# Designing a minibinder against a Chloroflexota AAA+ ATPase

The target, an AAA+ ATPase domain-containing protein from unclassified Chloroflexota, or possibly one domain of it: MSALQAGFLWLLSGVPGSGKTTVAAALARRYPKSAHLPMDDLRQLVASGLASPLSWTEETALQFAIARRNAARLAADYVTAGFTVVIDDVIHEGDLPQLLPHLGGISPRKVLLSPSIFVVHRRNAQRTNKSFDTKILEPVATRMHGELVAKCPPAAGWLVLDTSTMTVDDTVDRILTHYRP

The starting binder, 92 residues long: GPNWIELFKELADKRDDLKELKKKFDKAQEKVEEDGDDEEAVVKFLEVAAELLTKLFKDNPESEVFWDFMYNFMNMVDEFDDYFDDDDDDDD

A model of the two together, with the target as the first chain:
Amino acid sequence: MSALQAGFLWLLSGVPGSGKTTVAAALARRYPKSAHLPMDDLRQLVASGLASPLSWTEETALQFAIARRNAARLAADYVTAGFTVVIDDVIHEGDLPQLLPHLGGISPRKVLLSPSIFVVHRRNAQRTNKSFDTKILEPVATRMHGELVAKCPPAAGWLVLDTSTMTVDDTVDRILTHYRP
Amino acid sequence: GPNWIELFKELADKRDDLKELKKKFDKAQEKVEEDGDDEEAVVKFLEVAAELLTKLFKDNPESEVFWDFMYNFMNMVDEFDDYFDDDDDDDD
């Protein structure tokens, strides 16, 4: 009788450097049936004709939109089948119209990982490619961090977590405690 | 929606103080379009794009169009790391 019980949908957001993908994977592993959908991986499903990482074109925008639509459709199928799904993306409340129409009425549990900007800059500085000066990322990451904080308010249903001094497991524990029925 | 690259270039074109930087941006973009496997050209483009974007933020802090620029810029940085990262070998 309870074999048809629907699962849950998590949406984890944060700037690049916030640790969102690592936390999303750990959260997904807490459930006996789960799928983790990193938005970056869904975009990279394009085997030929992937929009150049260097080109700022309408094709780039199209492929990002496809990835978000596909993530929502995959999530709807898995959740209906009883899986818990975790999507991670760099996304705020104003972006949700790209997902919500495709979620089949499923409401995501929304979390923003918001470590201090110093932690964000430190993690971005640890990128492995040395030919690239990662300090040029700091103004962009700072502006994105501010926009995410402003546009993911608790009043809109976001759990906002300052993870600056939290382990991955601490962060997942806090998320699960907050959303206990 | 609107072509955010055209909007980015239009905002930069209105700035006399950014004339030389915009010229560098256009040249760097052209080189990357000619050879996307040229790592040095890609690095130069990312550096010029970040500098131009940062200067445009100063005078247009509330524009929603910059969210799309920042989102795409940071995803391009991630793709750069994946594409040119020699340590991308995960397993056997």
């Amino acid at each position: 009788m309870s074999a048809l019980q629907a699962g849950f949908l998590w949406l984890l957001s944060g700037v690049p450097g916030s640790g969102k993908t690592t936390v999303a994977a750990a959260l997904a592993r807490r459930y006996p049936k789960s799928a983790h959908l990193p938005m970056d991986d869904l975009r990279q499903l394009v085997a030929s004709g992937l929009a150049s990482p260097l080109s700022w074109t309408e094709e780039t925008a199209l492929q990002f939109a496809i990835a978000r639509r596909n993530a929502a459709r995959l999530a709807a199928d898995y959740v209906t089948a009883g899986f818990t799904v975790v999507i991670d993306d760099v996304i705020h409340e104003g972006d949700l119209p790209q997902l919500l129409p495709h979620l089949g009425g499923i409401s995501p549990r929304k979390v923003l990982l918001s470590p201090s900007i110093f932690v964000v800059h430190r993690r971005n500085a640890q990128r492995t490619n040395k030919s690239f000066d990662t300090k040029i990322l700091e103004p962009v990451a700072t502006r994105m961090h501010g926009e995410l904080v402003a546009k993911c308010p608790p009043a809109a249903g976001w759990l906002v977590l300052d993870t600056s001094t939290m382990t991955v497991d601490d962060t997942v524990d806090r998320i699960l405690t907050h959303y206990r029925p | 929606g609107p072509n955010w690259i055209e909007l980015f270039k239009e905002l930069a074109d209105k700035r006399d103080d950014l004339k030389e930087l915009k010229k560098k941006f256009d040249k760097a973009q052209e080189k990357v379009e000619e050879d996307g496997d040229d790592e040095e050209a890609v690095v130069k483009f990312l550096e010029v794009a970040a500098e131009l974007l940062t200067k445009l933020f100063k005078d247009n802090p509330e524009s929603e169009v910059f969210w799309d620029f920042m989102y795409n810029f940071m995803n391009m940085v991630d793709e750069f790391d994946d594409y040119f990262d020699d340590d991308d070998d995960d397993d056997d």

The site on the target includes a nonpolar stretch at Pro53, Leu54 and Trp56, a loop following Arg127, and a helical face from Ile136 to Lys151. Every structure and effect on binding here is computed, a plausible guess with no measurement behind it.

## The edges of the site and the patch at target Val90

We begin with V32L, E64M and F80I. Binder Val32 touches target Leu54, Glu64 grazes target Lys151, and Phe80 rests on target Asn129 and Phe132. Is predicted binding tightened or loosened? Loosened greatly, by the look of it. No reliable pose emerges, so there are no new contacts to explain why.

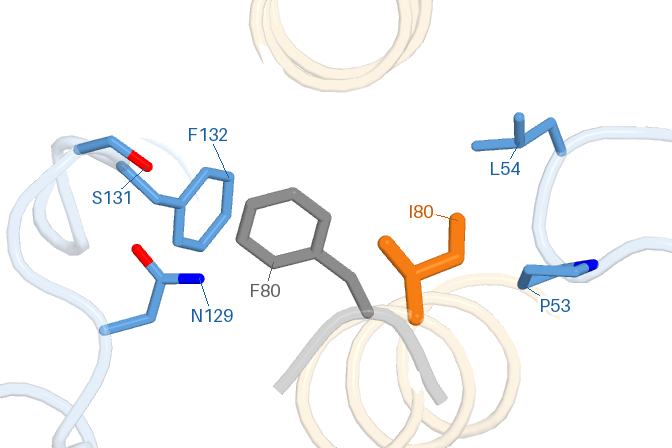
F80I overlaid on the earlier pose near target Asn129 and Phe132, with the old side chain gray, the new one orange and target residues blue. These views use one predicted model apiece and draw its polar contacts as dashes; the text counts only contacts that most of the models share.

The next round combines E64M with E47L and D82F. Binder Glu47 lies against target Ile136, and Asp82 sits near the like charge of target Asp40. Would predicted binding suffer? Yes, severely. Even with that possible repulsion removed, the binder finds no convincing placement.

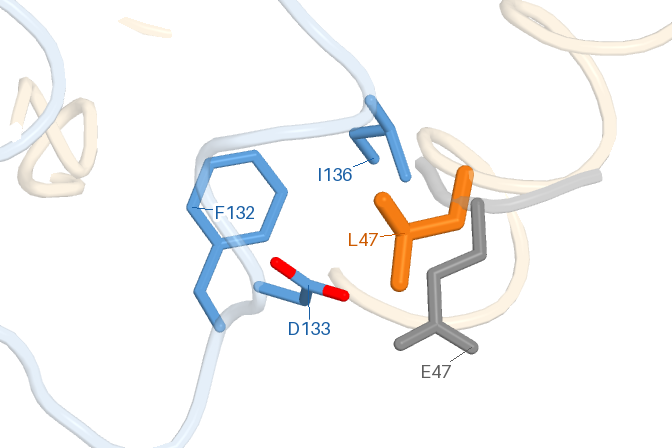
E47L overlaid on the earlier pose beside target Phe132 and Ile136.

Now pair E64M with Y71F. Binder Tyr71 touches target Phe64 and Val90 and hydrogen-bonds to target Asp89. Does this improve predicted binding? No, it makes it far worse, and the pose is again uncertain. E64M is common to these failures, so losing a negative charge near target Lys151 may matter, but it never appears alone.

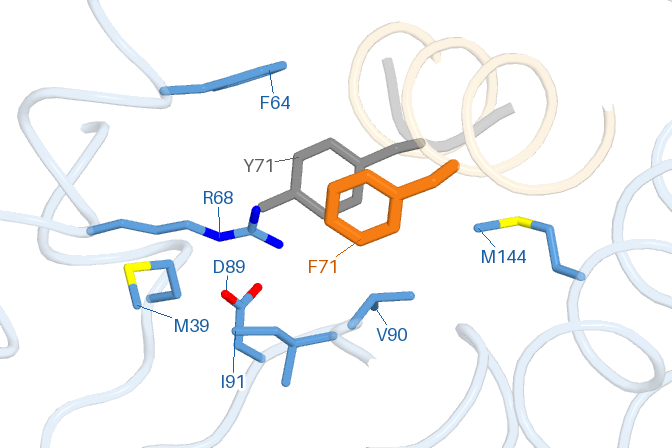
Y71F overlaid on the earlier pose near target Phe64, Asp89 and Val90.

Take E33K, Y71R and D81N. Binder Glu33 has no lasting target contact, Tyr71 sits as before, and Asp81 forms a salt bridge with target Arg127. Is modelled binding tightened or loosened? Tightened, it appears, and this becomes the current lead. Binder Arg71 hydrogen-bonds to the backbone of target Val90, despite the like charge of target Arg68 nearby. Binder Asn81 and the backbone of Phe84 bond to target Asn129, while Lys33 stays uninvolved. The new hydrogen bonds may outweigh the lost bridge, though the credit cannot be divided.

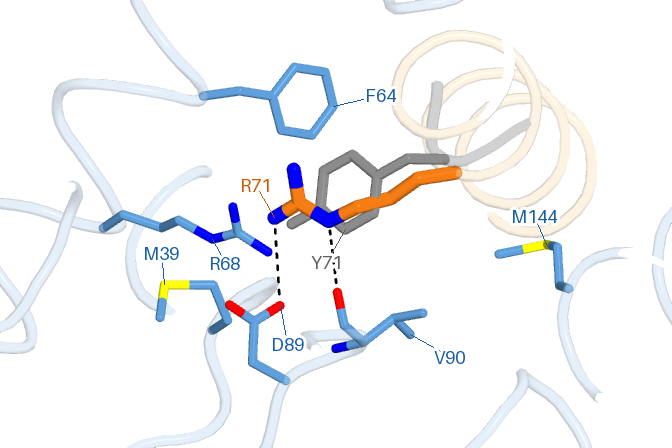
Y71R among target Phe64, Arg68, Asp89, Val90 and Met144.

## The nonpolar faces

Consider E39Q with M76V. Binder Glu39 hydrogen-bonds to target Ser131, and Met76 spans target Pro53, Leu54 and Trp56. Would predicted binding suffer? Yes, it would. Gln39 loses the bond, and Val76 reaches only target Pro53. Valine is probably too short for this patch, although either loss could be responsible.

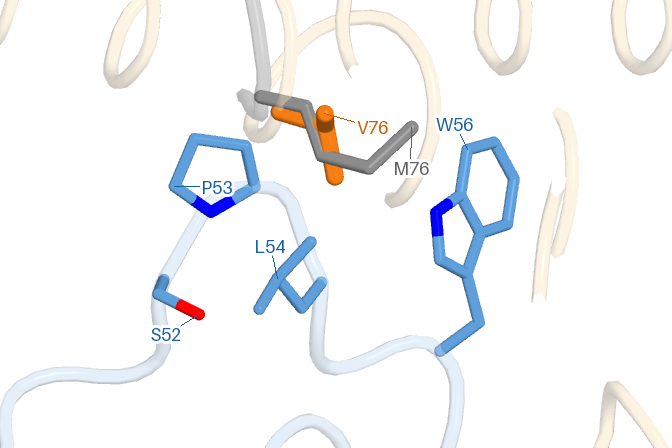
M76V beside target Pro53, Leu54 and Trp56.

Next come F57E and W67Y. Binder Phe57 covers target Pro139, Val140 and Arg143. Binder Trp67 lies among target Val90, His92, Met144, Glu147 and Leu148, with a hydrogen bond to target Asp95. Do these substitutions improve predicted binding? No, it falls sharply. Glu57 gains a salt bridge to target Arg143 but leaves the nonpolar residues, and Tyr67 loses target Val90, Met144 and Asp95. The new charge pair seems poor compensation for so much packing.

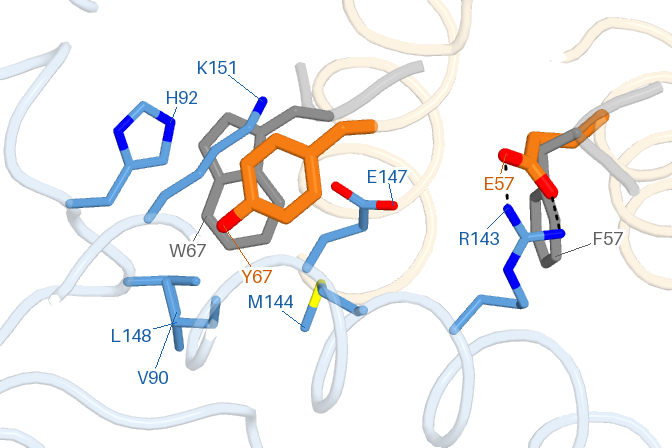
W67Y and F57E near target His92, Arg143, Met144 and Glu147.

With E47V and F73L, where binder Glu47 touches target Ile136 and Phe73 touches target Leu137 and Val140, is predicted binding tightened or loosened? Seemingly neither, so the current lead stays. Val47 shifts to target Phe132, and Leu73 keeps the ring's partners, suggesting that nonpolar bulk suffices there.

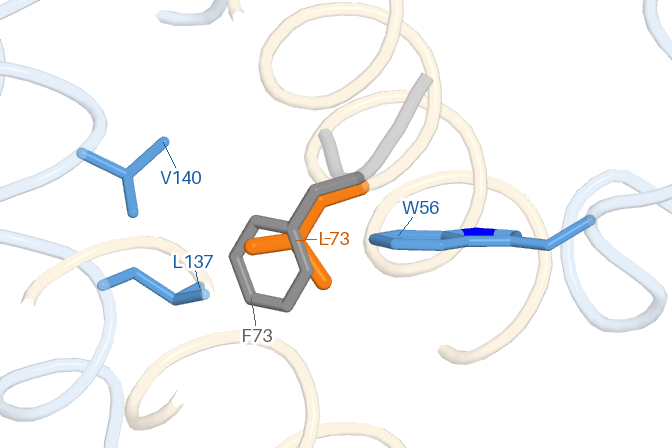
F73L near target Leu137 and Val140.

Suppose we make E47D, F69Y and M70G. Binder Glu47 meets target Ile136, Phe69 meets target Trp56, and Met70 lies across target Val140, Arg143 and Met144. Would predicted binding suffer? Yes, badly, with no dependable pose. Glycine removes a packing side chain and tends to destabilize helices, making it a plausible but unproven culprit.

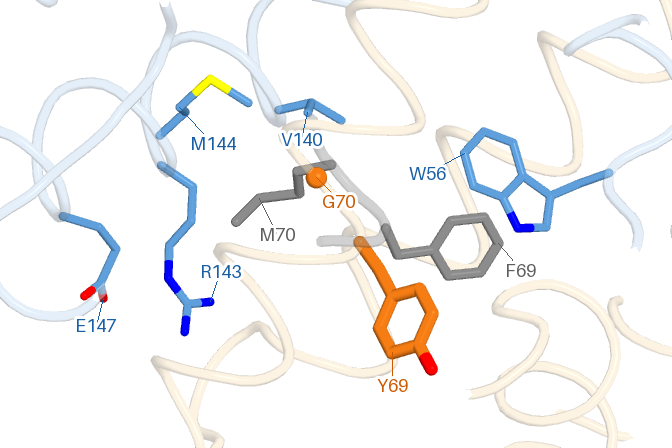
M70G and F69Y overlaid near target Trp56, Val140, Arg143 and Met144.

Now try F57L and M74F. Binder Phe57 still covers target Pro139, Val140 and Arg143, while Met74 touches target Pro16, Val140 and Met144. Does the pair improve predicted binding? Yes, and it becomes the current lead. Phe74 keeps the methionine's partners and adds target Leu137 and Ala141, whereas Leu57 retains only target Arg143. Better filling of a nonpolar hollow by the ring is the likely reason, though neither substitution is tested alone.

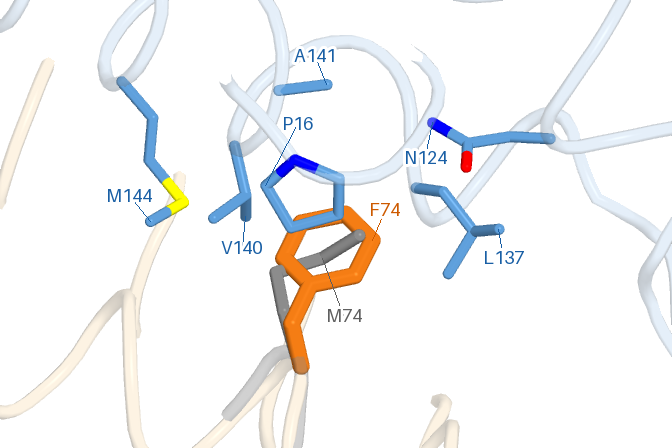
M74F among target Pro16, Leu137, Val140, Ala141 and Met144.

E39W and M76Q return to binder Glu39, bonded to target Ser131, and Met76, on target Pro53, Leu54 and Trp56. Is predicted binding tightened or loosened? Loosened drastically, and no trustworthy pose remains. Glutamine has roughly methionine's length but is polar, which may suit that patch poorly. The bulky tryptophan could equally be at fault.

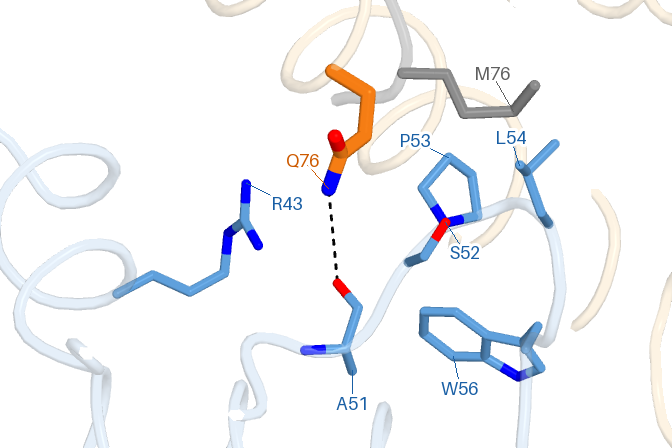
M76Q near target Pro53, Leu54 and Trp56.

## The binder's loops and the rim

Neither binder Asn3 nor Asp92 holds a steady target contact in the current lead. If N3T and D92N were made, would predicted binding suffer? No, it would hold steady, and the lead is unchanged. Thr3 just brushes target Glu58 and Asn92 stays free, so these chain ends appear to matter little.

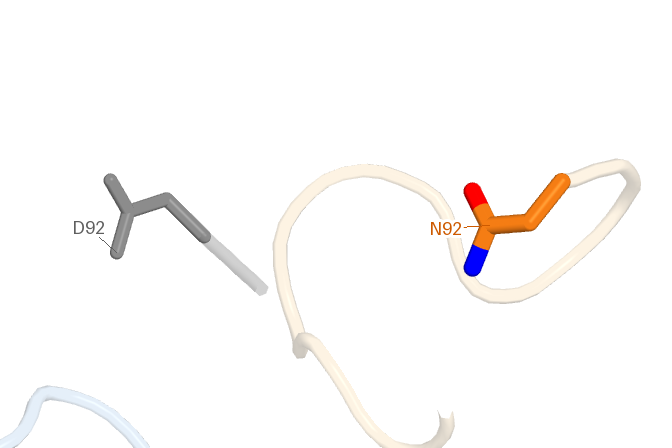
D92N, with the old binder overlaid on the new pose and no target residue close enough to draw.

What about E62P and D90S? Binder Glu62 skims target Arg143, and Asp90 has no regular partner. Do they improve predicted binding? No, they weaken it. Pro62 meets target Glu147, but neighbouring binder Pro61 loses its backbone hydrogen bond to target Arg143. A second proline may constrain the loop awkwardly.

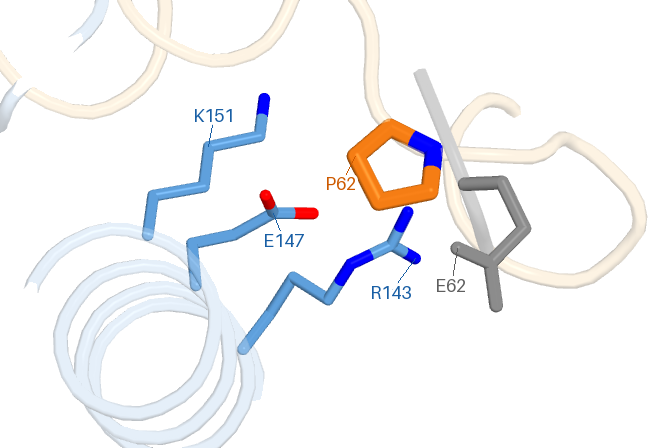
E62P near target Arg143 and Glu147, with the old binder overlaid on the new pose.

For L57Q and E79Q, binder Leu57 rests on target Arg143, while Glu79 hydrogen-bonds to target Ser52 and touches target Pro53. Is predicted binding tightened or loosened? Loosened, apparently. Gln57 still meets the arginine, but Gln79 loses the bond and only grazes target Ala51 and Pro53. A neutral amide may be a weaker partner for serine, and a polar residue 57 may also cost something.

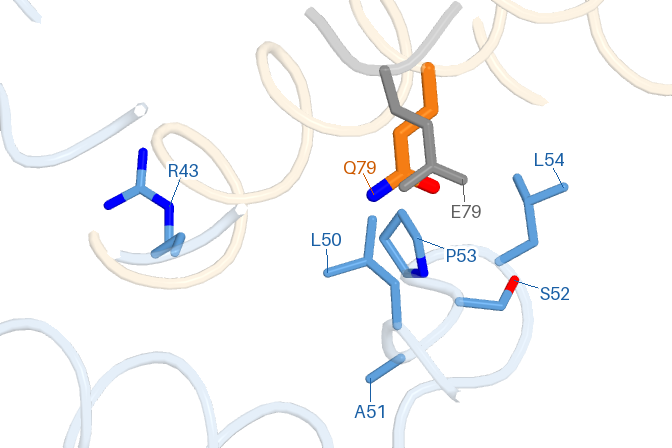
E79Q beside target Ala51, Ser52 and Pro53.

## The helices around target Trp56 and Arg127

This round makes F25Q, R71Y and D78A. Binder Phe25 touches target Trp56, Arg71 bonds to the backbone of target Val90, and Asp78 pairs with target Arg127. Would predicted binding suffer? Yes, heavily. Tyr71 recovers its original contacts, but Gln25 and Ala78 disengage. With Asp81 already replaced, the binder has no salt bridge left to target Arg127, which may contribute alongside the lost aromatic packing.

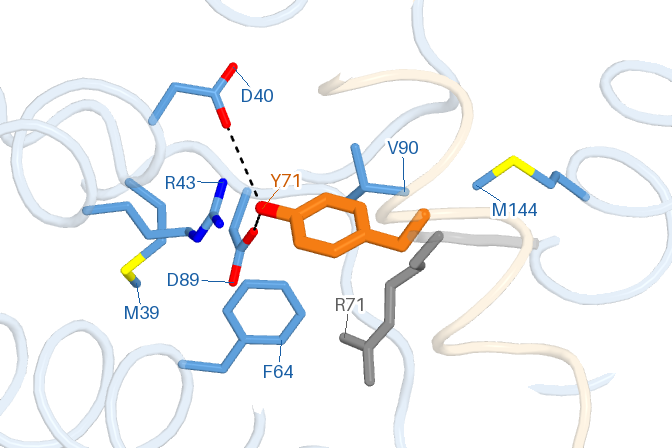
R71Y near target Phe64, Asp89 and Val90.

Next, N72V accompanies D92N. Binder Asn72 hydrogen-bonds to the backbone of target Pro53, and Asp92 is free. Does this improve predicted binding? No, it makes it worse. Val72 adds packing against target Trp56 and Phe64 but cannot make that bond, and binder Arg71 loses its own to target Val90. Since D92N seemed harmless earlier, the valine is the likely cause: extra nonpolar contact need not repay lost hydrogen bonds.

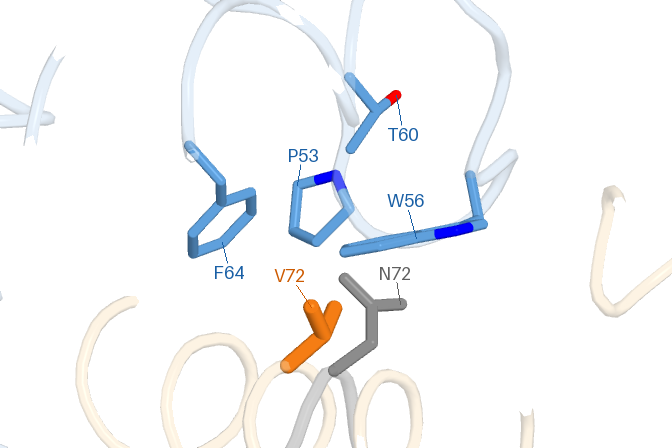
N72V among target Pro53, Trp56 and Phe64.

Consider Q29Y with E64D. Binder Gln29 hydrogen-bonds to the backbone of target Leu54 and Ser55, and Glu64 packs against target Lys151 in a salt bridge. Is predicted binding tightened or loosened? Loosened a great deal, it seems. Asp64 keeps the bridge without the packing. Tyr29 makes no lasting contact, and binder Phe25 and Val42 leave target Trp56 and Leu54, suggesting that the glutamine helps seat this side.

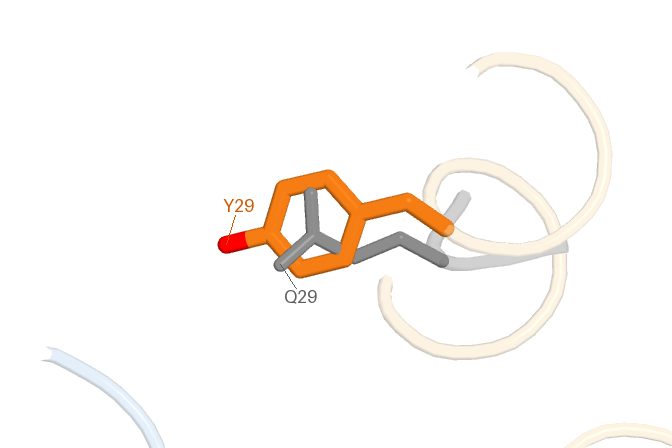
Q29Y, with the old binder overlaid on the new pose and no target residue near enough to draw.

If E39P and E62T were made, replacing binder Glu39 at target Ser131 and Glu62 at the fringe of target Arg143, would predicted binding suffer? Yes, greatly. Thr62 gains hydrogen bonds to target Arg143 and Glu147, but Pro39 loses its partner, and binder Ile5 and Phe25 come off target Trp56. The lost serine bond, or proline's effect on the helix, may outweigh the local gain.

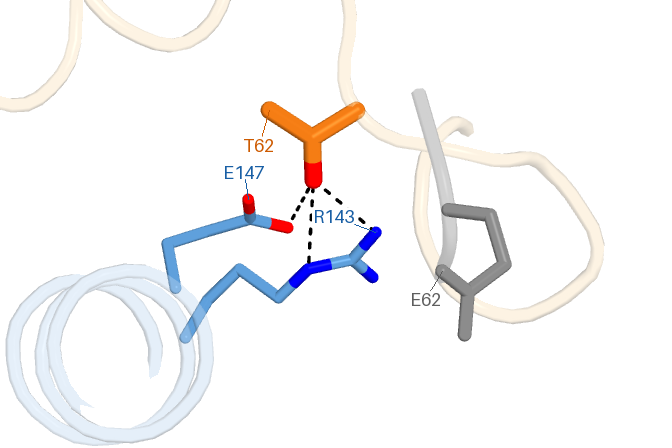
E62T beside target Arg143 and Glu147, with the old binder overlaid on the new pose.

Take I5V and V77M, where binder Ile5 touches target Trp56 and Val77 touches target Leu137. Do they improve predicted binding? No, they make it much worse. Met77 gains no new partner, while the shorter Val5 leaves the tryptophan and merely brushes target Leu54. Binder Phe25 loses the tryptophan too, so packing around it may have come undone.

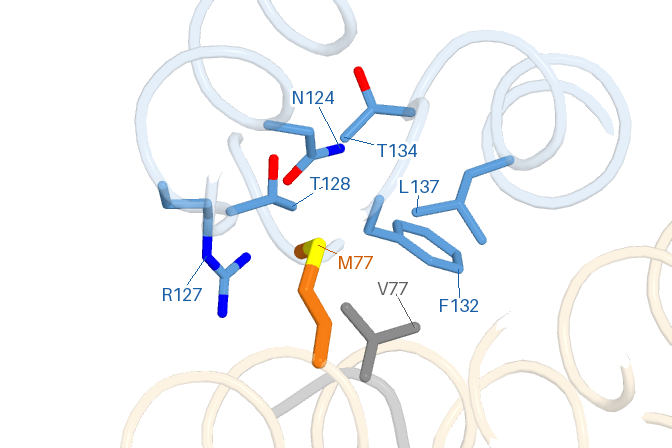
V77M near target Arg127, Phe132 and Leu137.

## The whole interface

The best design carries E33K, F57L, Y71R, M74F and D81N. It is predicted to bind far better than the starting binder, with a confidently modelled interface.

Its sequence: GPNWIELFKELADKRDDLKELKKKFDKAQEKVKEDGDDEEAVVKFLEVAAELLTKLLKDNPESEVFWDFMRNFFNMVDEFNDYFDDDDDDDD

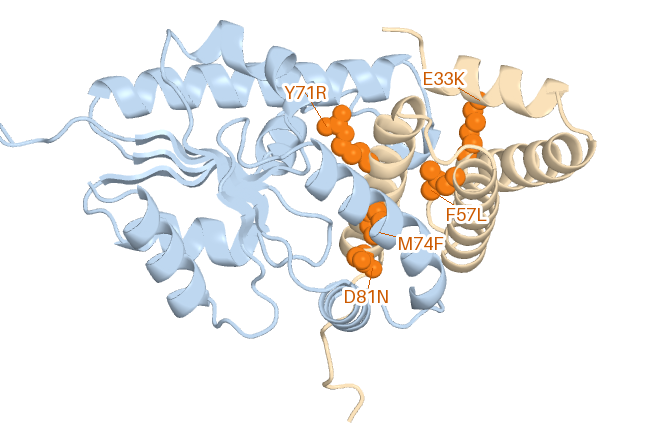
The final complex, with the target pale blue, the binder pale orange and side chains that differ from the start as orange spheres.

What does this target want? The predictions favor a nonpolar core along the binder's fourth helix: tryptophan at 67, methionine at 70, phenylalanine at 74, and phenylalanine or leucine at 73, together covering target Leu137, Val140, Met144 and Leu148. They also favor keeping binder Ile5, Phe25 and Met76 against target Trp56, with a nonpolar residue at binder position 57.

Around that core, they favor side chains that hydrogen-bond to the target's backbone, namely binder Gln29, Arg71, Asn72 and Asn81. Acidic binder residues suit positions 39, 64, 78 and 79, facing target Ser131, Lys151, Arg127 and Ser52 respectively.

The predictions discourage shrinking the main packing residues or making them polar, trading backbone hydrogen bonds for nonpolar contact, and placing glycine at binder position 70 or proline at 39 or 62. Because substitutions came in groups, each preference remains an inference.